User: The target is a helix-hairpin-helix domain-containing protein from Bacillota.

Target sequence: MENEKEQLIDRTLYKRIKAMNRTEMEQFVQNVYAQGYGAAESQSIDYDSLKADIATIKGIGESRLQQIIAVIDKHIANTDDERG

Starting minibinder: SVSDADLKEMQIQWKAHRYLHRILERLFELAIEDGDDEDQKEAVRQFAEALGQFVEALQALAERFPNSPFAQAVLRVVKRIKRRMEEIEEELNQ

Predicted structure:
Amino acid sequence: MENEKEQLIDRTLYKRIKAMNRTEMEQFVQNVYAQGYGAAESQSIDYDSLKADIATIKGIGESRLQQIIAVIDKHIANTDDERG
Amino acid sequence: SVSDADLKEMQIQWKAHRYLHRILERLFELAIEDGDDEDQKEAVRQFAEALGQFVEALQALAERFPNSPFAQAVLRVVKRIKRRMEEIEEELNQ
């Protein structure tokens, strides 16, 4: 399976980007940002569900739960930061 | 201290930026590979300029929470991104 991360721009999109004027480019960047914002909101909901599910595990006390939540939050921050 | 809502908003904005920064790097790589394609160089410049507005917004949000370790990490990434965008601009103008 191809690495989806490496296919950020297909040939059709590349040709469209090259042909854009300034106004079209600003709108394109705004649209991509809005799509990323919406996806991130959905992913945040998924992580909240994950945290809630972890909280239902028998034998987890509040201290361990908070440690697990901190690790999840740290992982979320790190997976978005590919070294810049 | 940073509330859960503020942390969530910073995470969302950071994730929204990451795809744009990867697109910028890919466009720049293509511009370098294609040599003197001025249409492509201009597209990279315009994309970077548009992206810069969102980078400034994220920086402003993170600066509101200077004691947050996550906001501090965001600011370090923003600084690196701004330096990278300056490097791209310089390279395109050679």

Expert: All structures and binding outcomes here are computed predictions, not measurements.

User: The binder's K8, in helix 1, rests against target S44. What does K8->R do?

Expert: Predicted binding is about unchanged. Arginine hydrogen-bonds to target S44 and the E41 backbone, without evident benefit. The starting design remains the parent, the best so far, on which each variant is built.

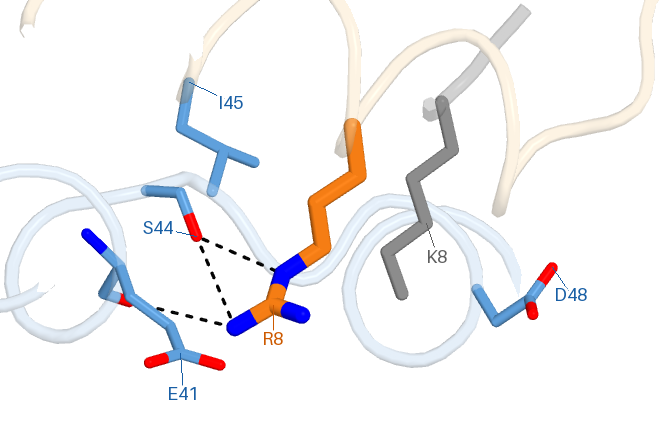
K8->R beside target E41, S44, I45 and D48, with the old side chain gray, the new one orange and target residues blue. Each close-up shows one of several predicted models, with close polar atoms joined by dashes; the text counts only contacts that most of the models share.

User: Binder L30 lies against target Y14. What about L30->A?

Expert: The variant scores below the parent and has no reliable pose. Alanine is plausibly too short to cover the tyrosine ring.

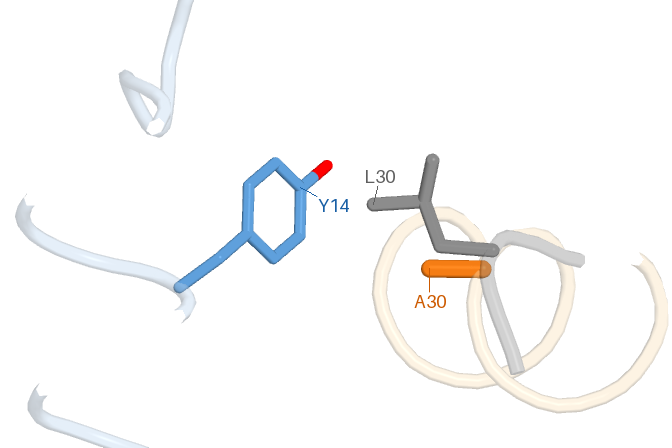
L30->A beside target Y14.

User: Binder E9 hydrogen-bonds to target Y37, while I12 touches target Y37, A40 and E41. What if E9->Q and I12->V come together?

Expert: Predicted binding is reduced. The pose is too uncertain to show new contacts, and either substitution could be responsible.

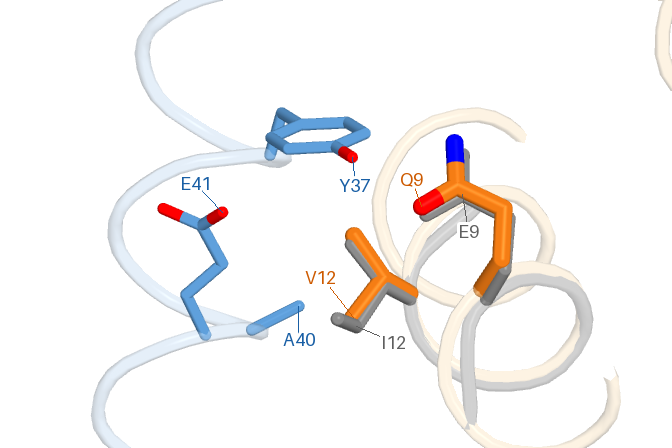
E9->Q and I12->V, overlaid on the parent's pose, with target Y37, A40 and E41.

User: In helix 2, binder Q40 touches and hydrogen-bonds to target Y14. How does Q40->A fare?

Expert: Predicted affinity increases greatly, and this variant becomes the parent. Alanine sits against target K18, while binder I23 and R26 gain contact with target L8. A small side chain probably lets the helices settle better, outweighing the lost hydrogen bond.

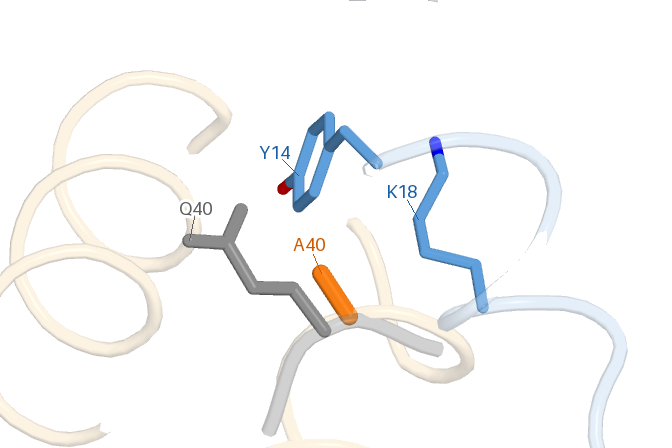
Q40->A with target Y14 and K18.

User: Early in helix 1, binder D4 lies against target D48. What follows from D4->L?

Expert: The modelled interface improves, and the substitution is carried forward. Leucine nestles among target Y47, K51, I69 and I72, and binder L7, S68 and P69 now reach target D73. The likely gain comes from removing repulsion between two acids while covering a largely hydrophobic patch.

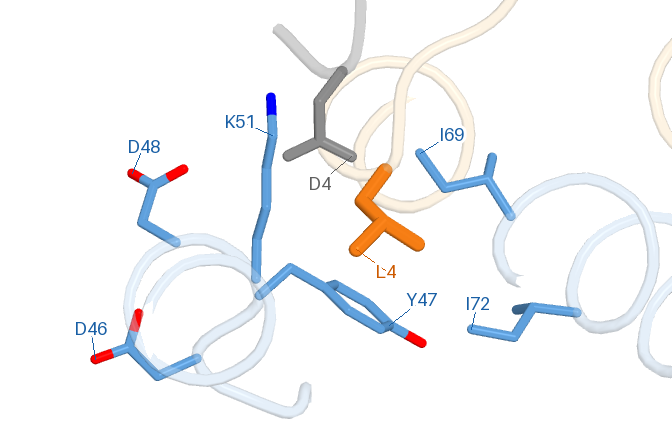
D4->L among target Y47, D48, K51, I69 and I72.

User: Binder Q53, in helix 2, only grazes target E26. And Q53->S?

Expert: It scores level with the parent, which stays. Serine makes no lasting target contact, suggesting that this position contributes little.

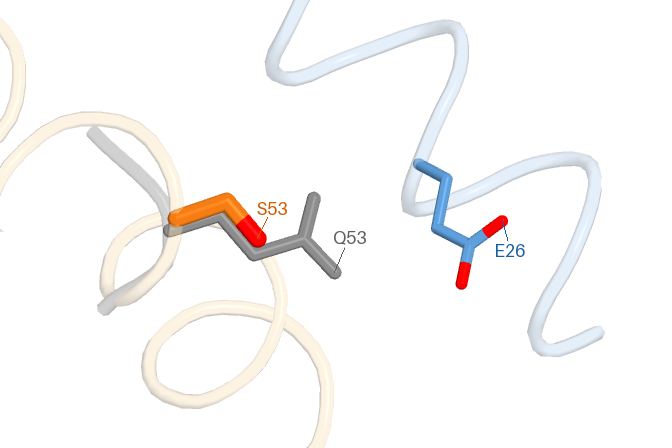
Q53->S near target E26.

User: What does I12->R do where the binder's isoleucine meets target Y37, A40 and E41?

Expert: The modelled interface deteriorates. Arginine keeps those neighbors and adds a salt bridge to target E41, but binder K8, Q11 and Q13 lose contact with target S44, I76 and Y37, respectively. The longer, charged side chain may disturb more packing than its salt bridge repays.

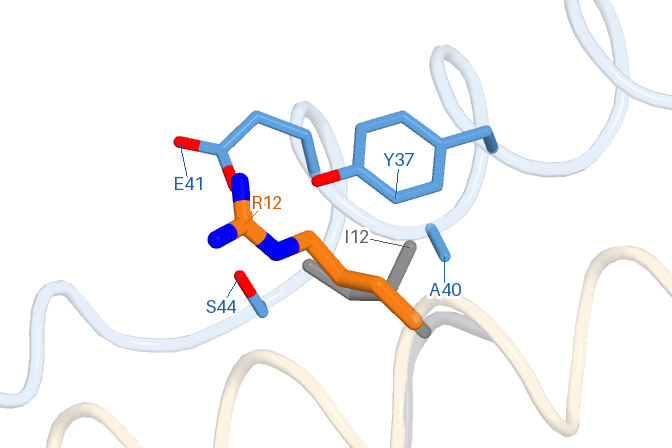
I12->R with target Y37, A40, E41 and S44.

User: Binder L4 contacts target Y47, K51, I69 and I72, and binder Q11 touches target I76. How about L4->V with Q11->D?

Expert: This pair is inferior by the score. Valine reaches only target Y47 and I69, and aspartate has no stable partner. Thinner coverage of the hydrophobic patch may contribute, but the two effects cannot be separated.

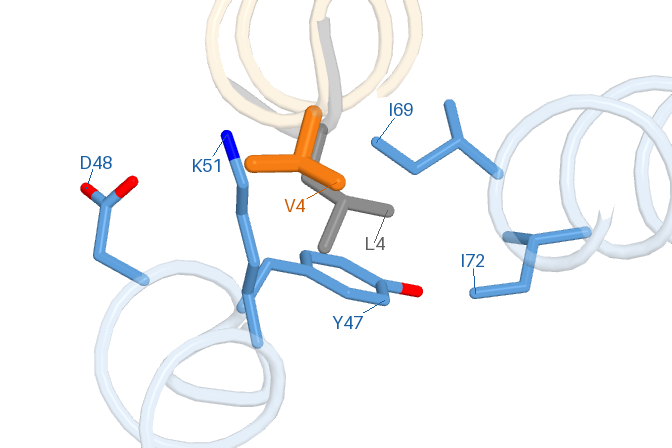
L4->V among target Y47, K51, I69 and I72.

User: Binder I12 sits on target Y37, A40 and E41, and the binder's loop residue S68 hydrogen-bonds to target D73. What about I12->W with S68->N?

Expert: Predicted affinity decreases. Tryptophan retains isoleucine's partners and hydrogen-bonds to target S44, but asparagine loses the bond to target D73. Binder L4, L7 and K8 also shed contacts. Crowding by the large ring, the missing loop bond, or both could explain it.

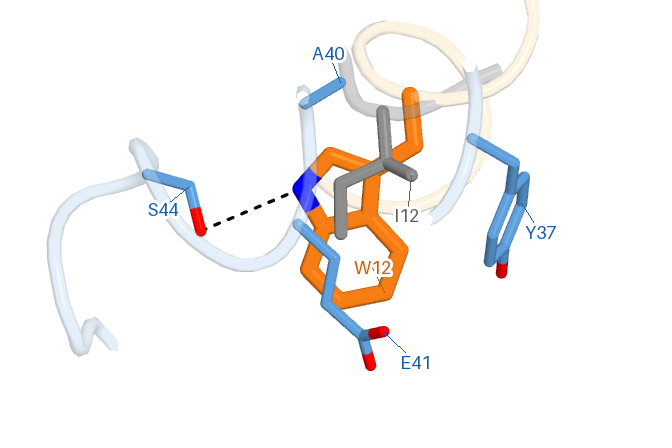
I12->W with target Y37, A40, E41 and S44.

User: Binder A43 touches target I17, and F70, in helix 3, lies on target I76, A77 and D80. What comes of A43->T with F70->L?

Expert: Predicted binding holds steady, and neither is kept. Threonine adds contact with target K18. Leucine gives up target D80 but retains I76, A77 and a backbone hydrogen bond to D73. Gains and losses may cancel.

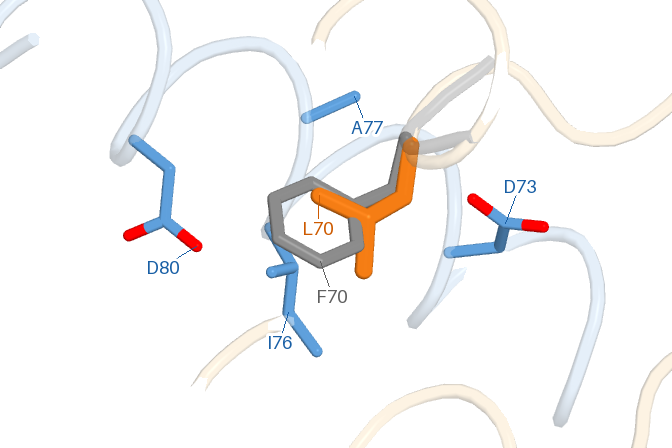
F70->L beside target D73, I76, A77 and D80.

User: The binder's R22 forms a salt bridge with target E4. What happens with R22->T?

Expert: The variant scores about the same, so the parent stands. Threonine touches target L8 instead, suggesting that this salt bridge is dispensable or offset by the new packing.

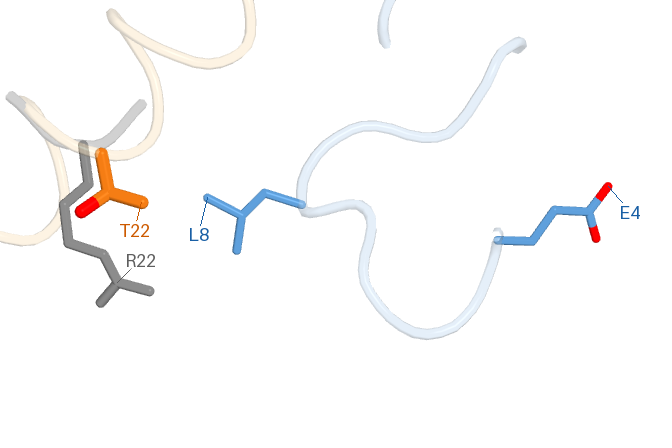
Binder R22->T near target E4 and L8.

User: Binder L20 contacts target V29, V32 and Y33, while A73, in helix 3, brushes target A77. What about L20->F with A73->H?

Expert: Predicted affinity is essentially unchanged, and the parent stays. Phenylalanine covers the same patch as leucine. Histidine hydrogen-bonds to target D80, which binder W14 also touches, but these additions bring no net gain.

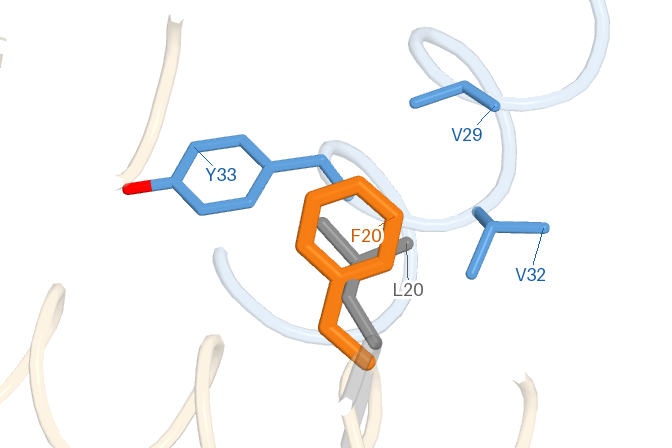
L20->F against target V29, V32 and Y33.

User: Binder Q11 rests on target I76. How does Q11->K compare?

Expert: It roughly ties with the parent and is not adopted. Lysine only skims target I76, so close contact here seems to matter little.

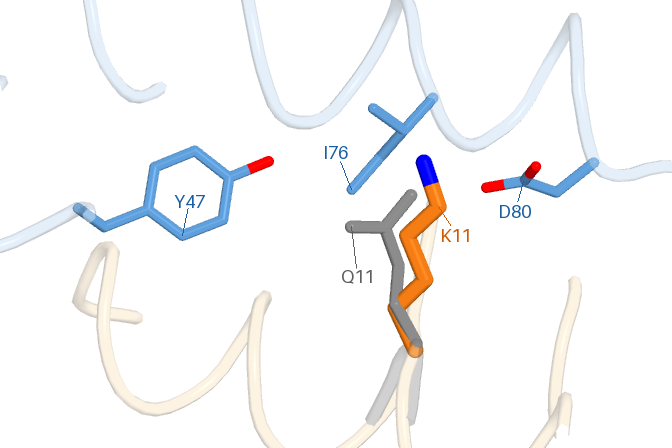
Q11->K with target Y47, I76 and D80.

User: Binder I23, in helix 1, touches target L8 and I9, and binder A73 grazes target A77. What do I23->N and A73->H do together?

Expert: Predicted binding is improved, and both enter the parent. Asparagine keeps isoleucine's neighbors, adds target V32 and hydrogen-bonds to the target's I9 backbone. Binder H73 and W14 hydrogen-bond to target D80, and binder Y19 to target Q35. Satisfying a backbone polar group in the target's loop may help. However, neither substitution appears alone, so the credit belongs to the pair.

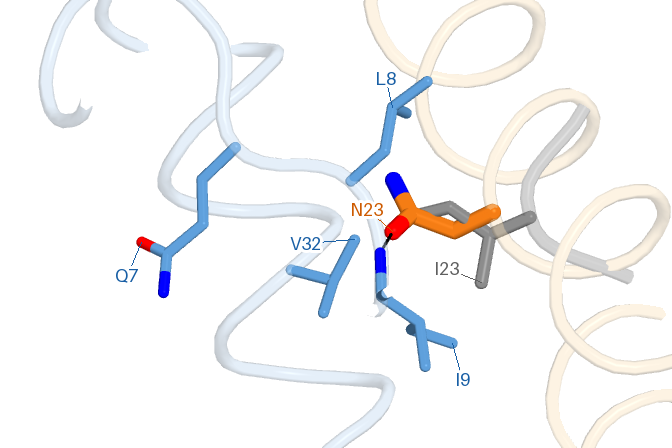
I23->N beside target Q7, L8, I9 and V32.

User: Binder A16, midway along helix 1, faces target Y33, G36 and Y37. What does A16->Q give?

Expert: The variant scores below the parent. Glutamine hydrogen-bonds to target Y33, but contact with target G36 disappears, and binder E9 loses target Y37. The target's glycine probably allows a close approach that suits a methyl group better than a long side chain.

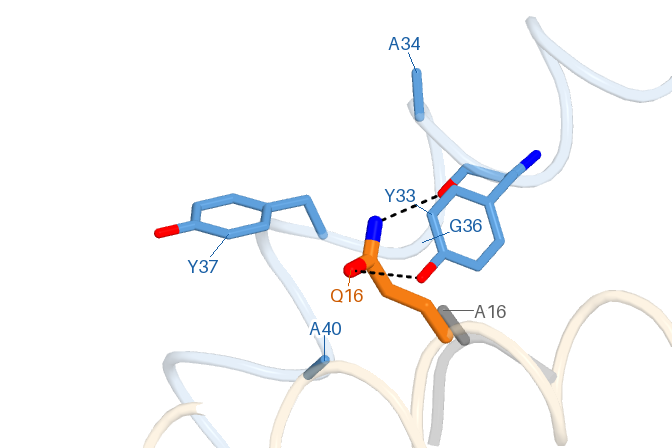
A16->Q facing target Y33, G36 and Y37.

User: Binder E33 forms a salt bridge with target R11, and F54, in helix 2, covers target V29, Q30 and Y33. And E33->D with F54->Q?

Expert: Predicted binding is much the same, so the parent is retained. Aspartate scarcely reaches target R11, and glutamine keeps only target Y33. Binder W14 and H73 lose their hydrogen bonds to target D80, while binder Q11 gains one. The contacts do not explain why these losses cost so little.

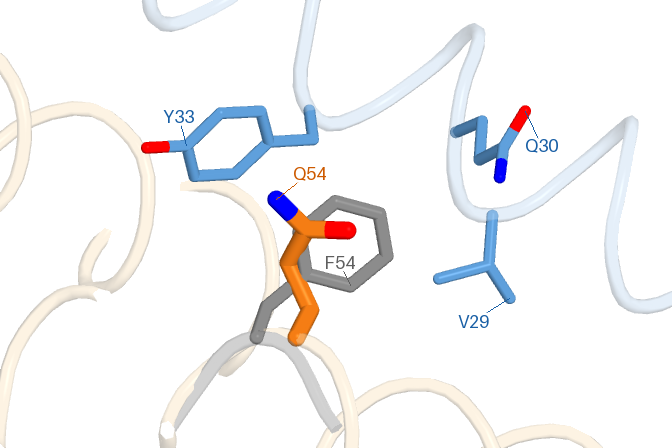
F54->Q with target V29, Q30 and Y33.

User: Binder Q46, in helix 2, touches target R22 and M25. What is the effect of Q46->N?

Expert: It scores on a par with the parent and is not kept. The shorter amide retains only target M25, suggesting that its contact with target R22 is not essential.

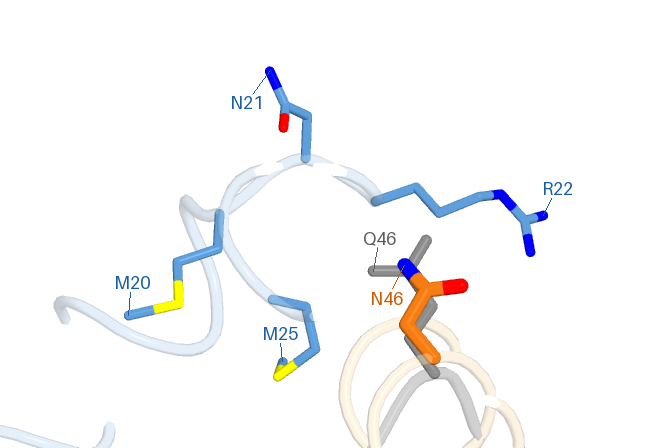
Q46->N near target M20, N21, R22 and M25.

User: Which design is best overall?

Expert: The one carrying D4->L, I23->N, Q40->A and A73->H. It scores far above the start, and its interface is predicted with confidence.

Its sequence: SVSLADLKEMQIQWKAHRYLHRNLERLFELAIEDGDDEDAKEAVRQFAEALGQFVEALQALAERFPNSPFAQHVLRVVKRIKRRMEEIEEELNQ

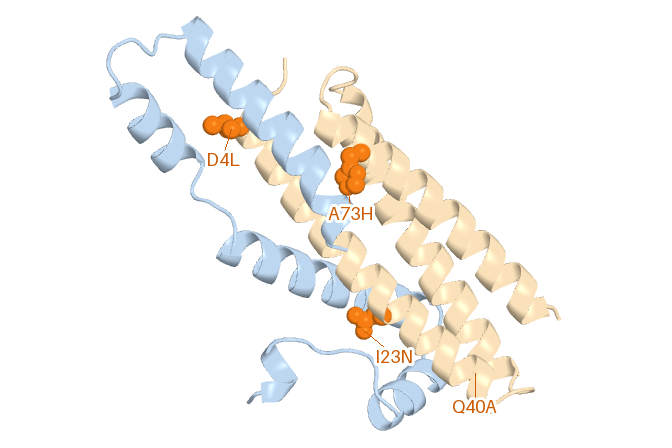
The whole final complex, with the target pale blue, the binder pale orange and side chains that differ from the start as orange spheres.

User: What does this target want from a binder?

Expert: The predictions most clearly favor a small residue at binder position 40, beside target Y14 and K18, and leucine at position 4, on the patch around target Y47, I69 and I72. Along helix 1, they favor keeping I12 and a small A16 against target Y37 and its neighbors, and L30 against target Y14. Binder N23 and H73 are favored as a pair, offering hydrogen bonds to the target's I9 backbone and D80.

They disfavor an acid at binder position 4, alanine at 30, and longer polar side chains at 12, 16 and 40. At those last three positions, an extra salt bridge or hydrogen bond appears to be worth less than a close fit.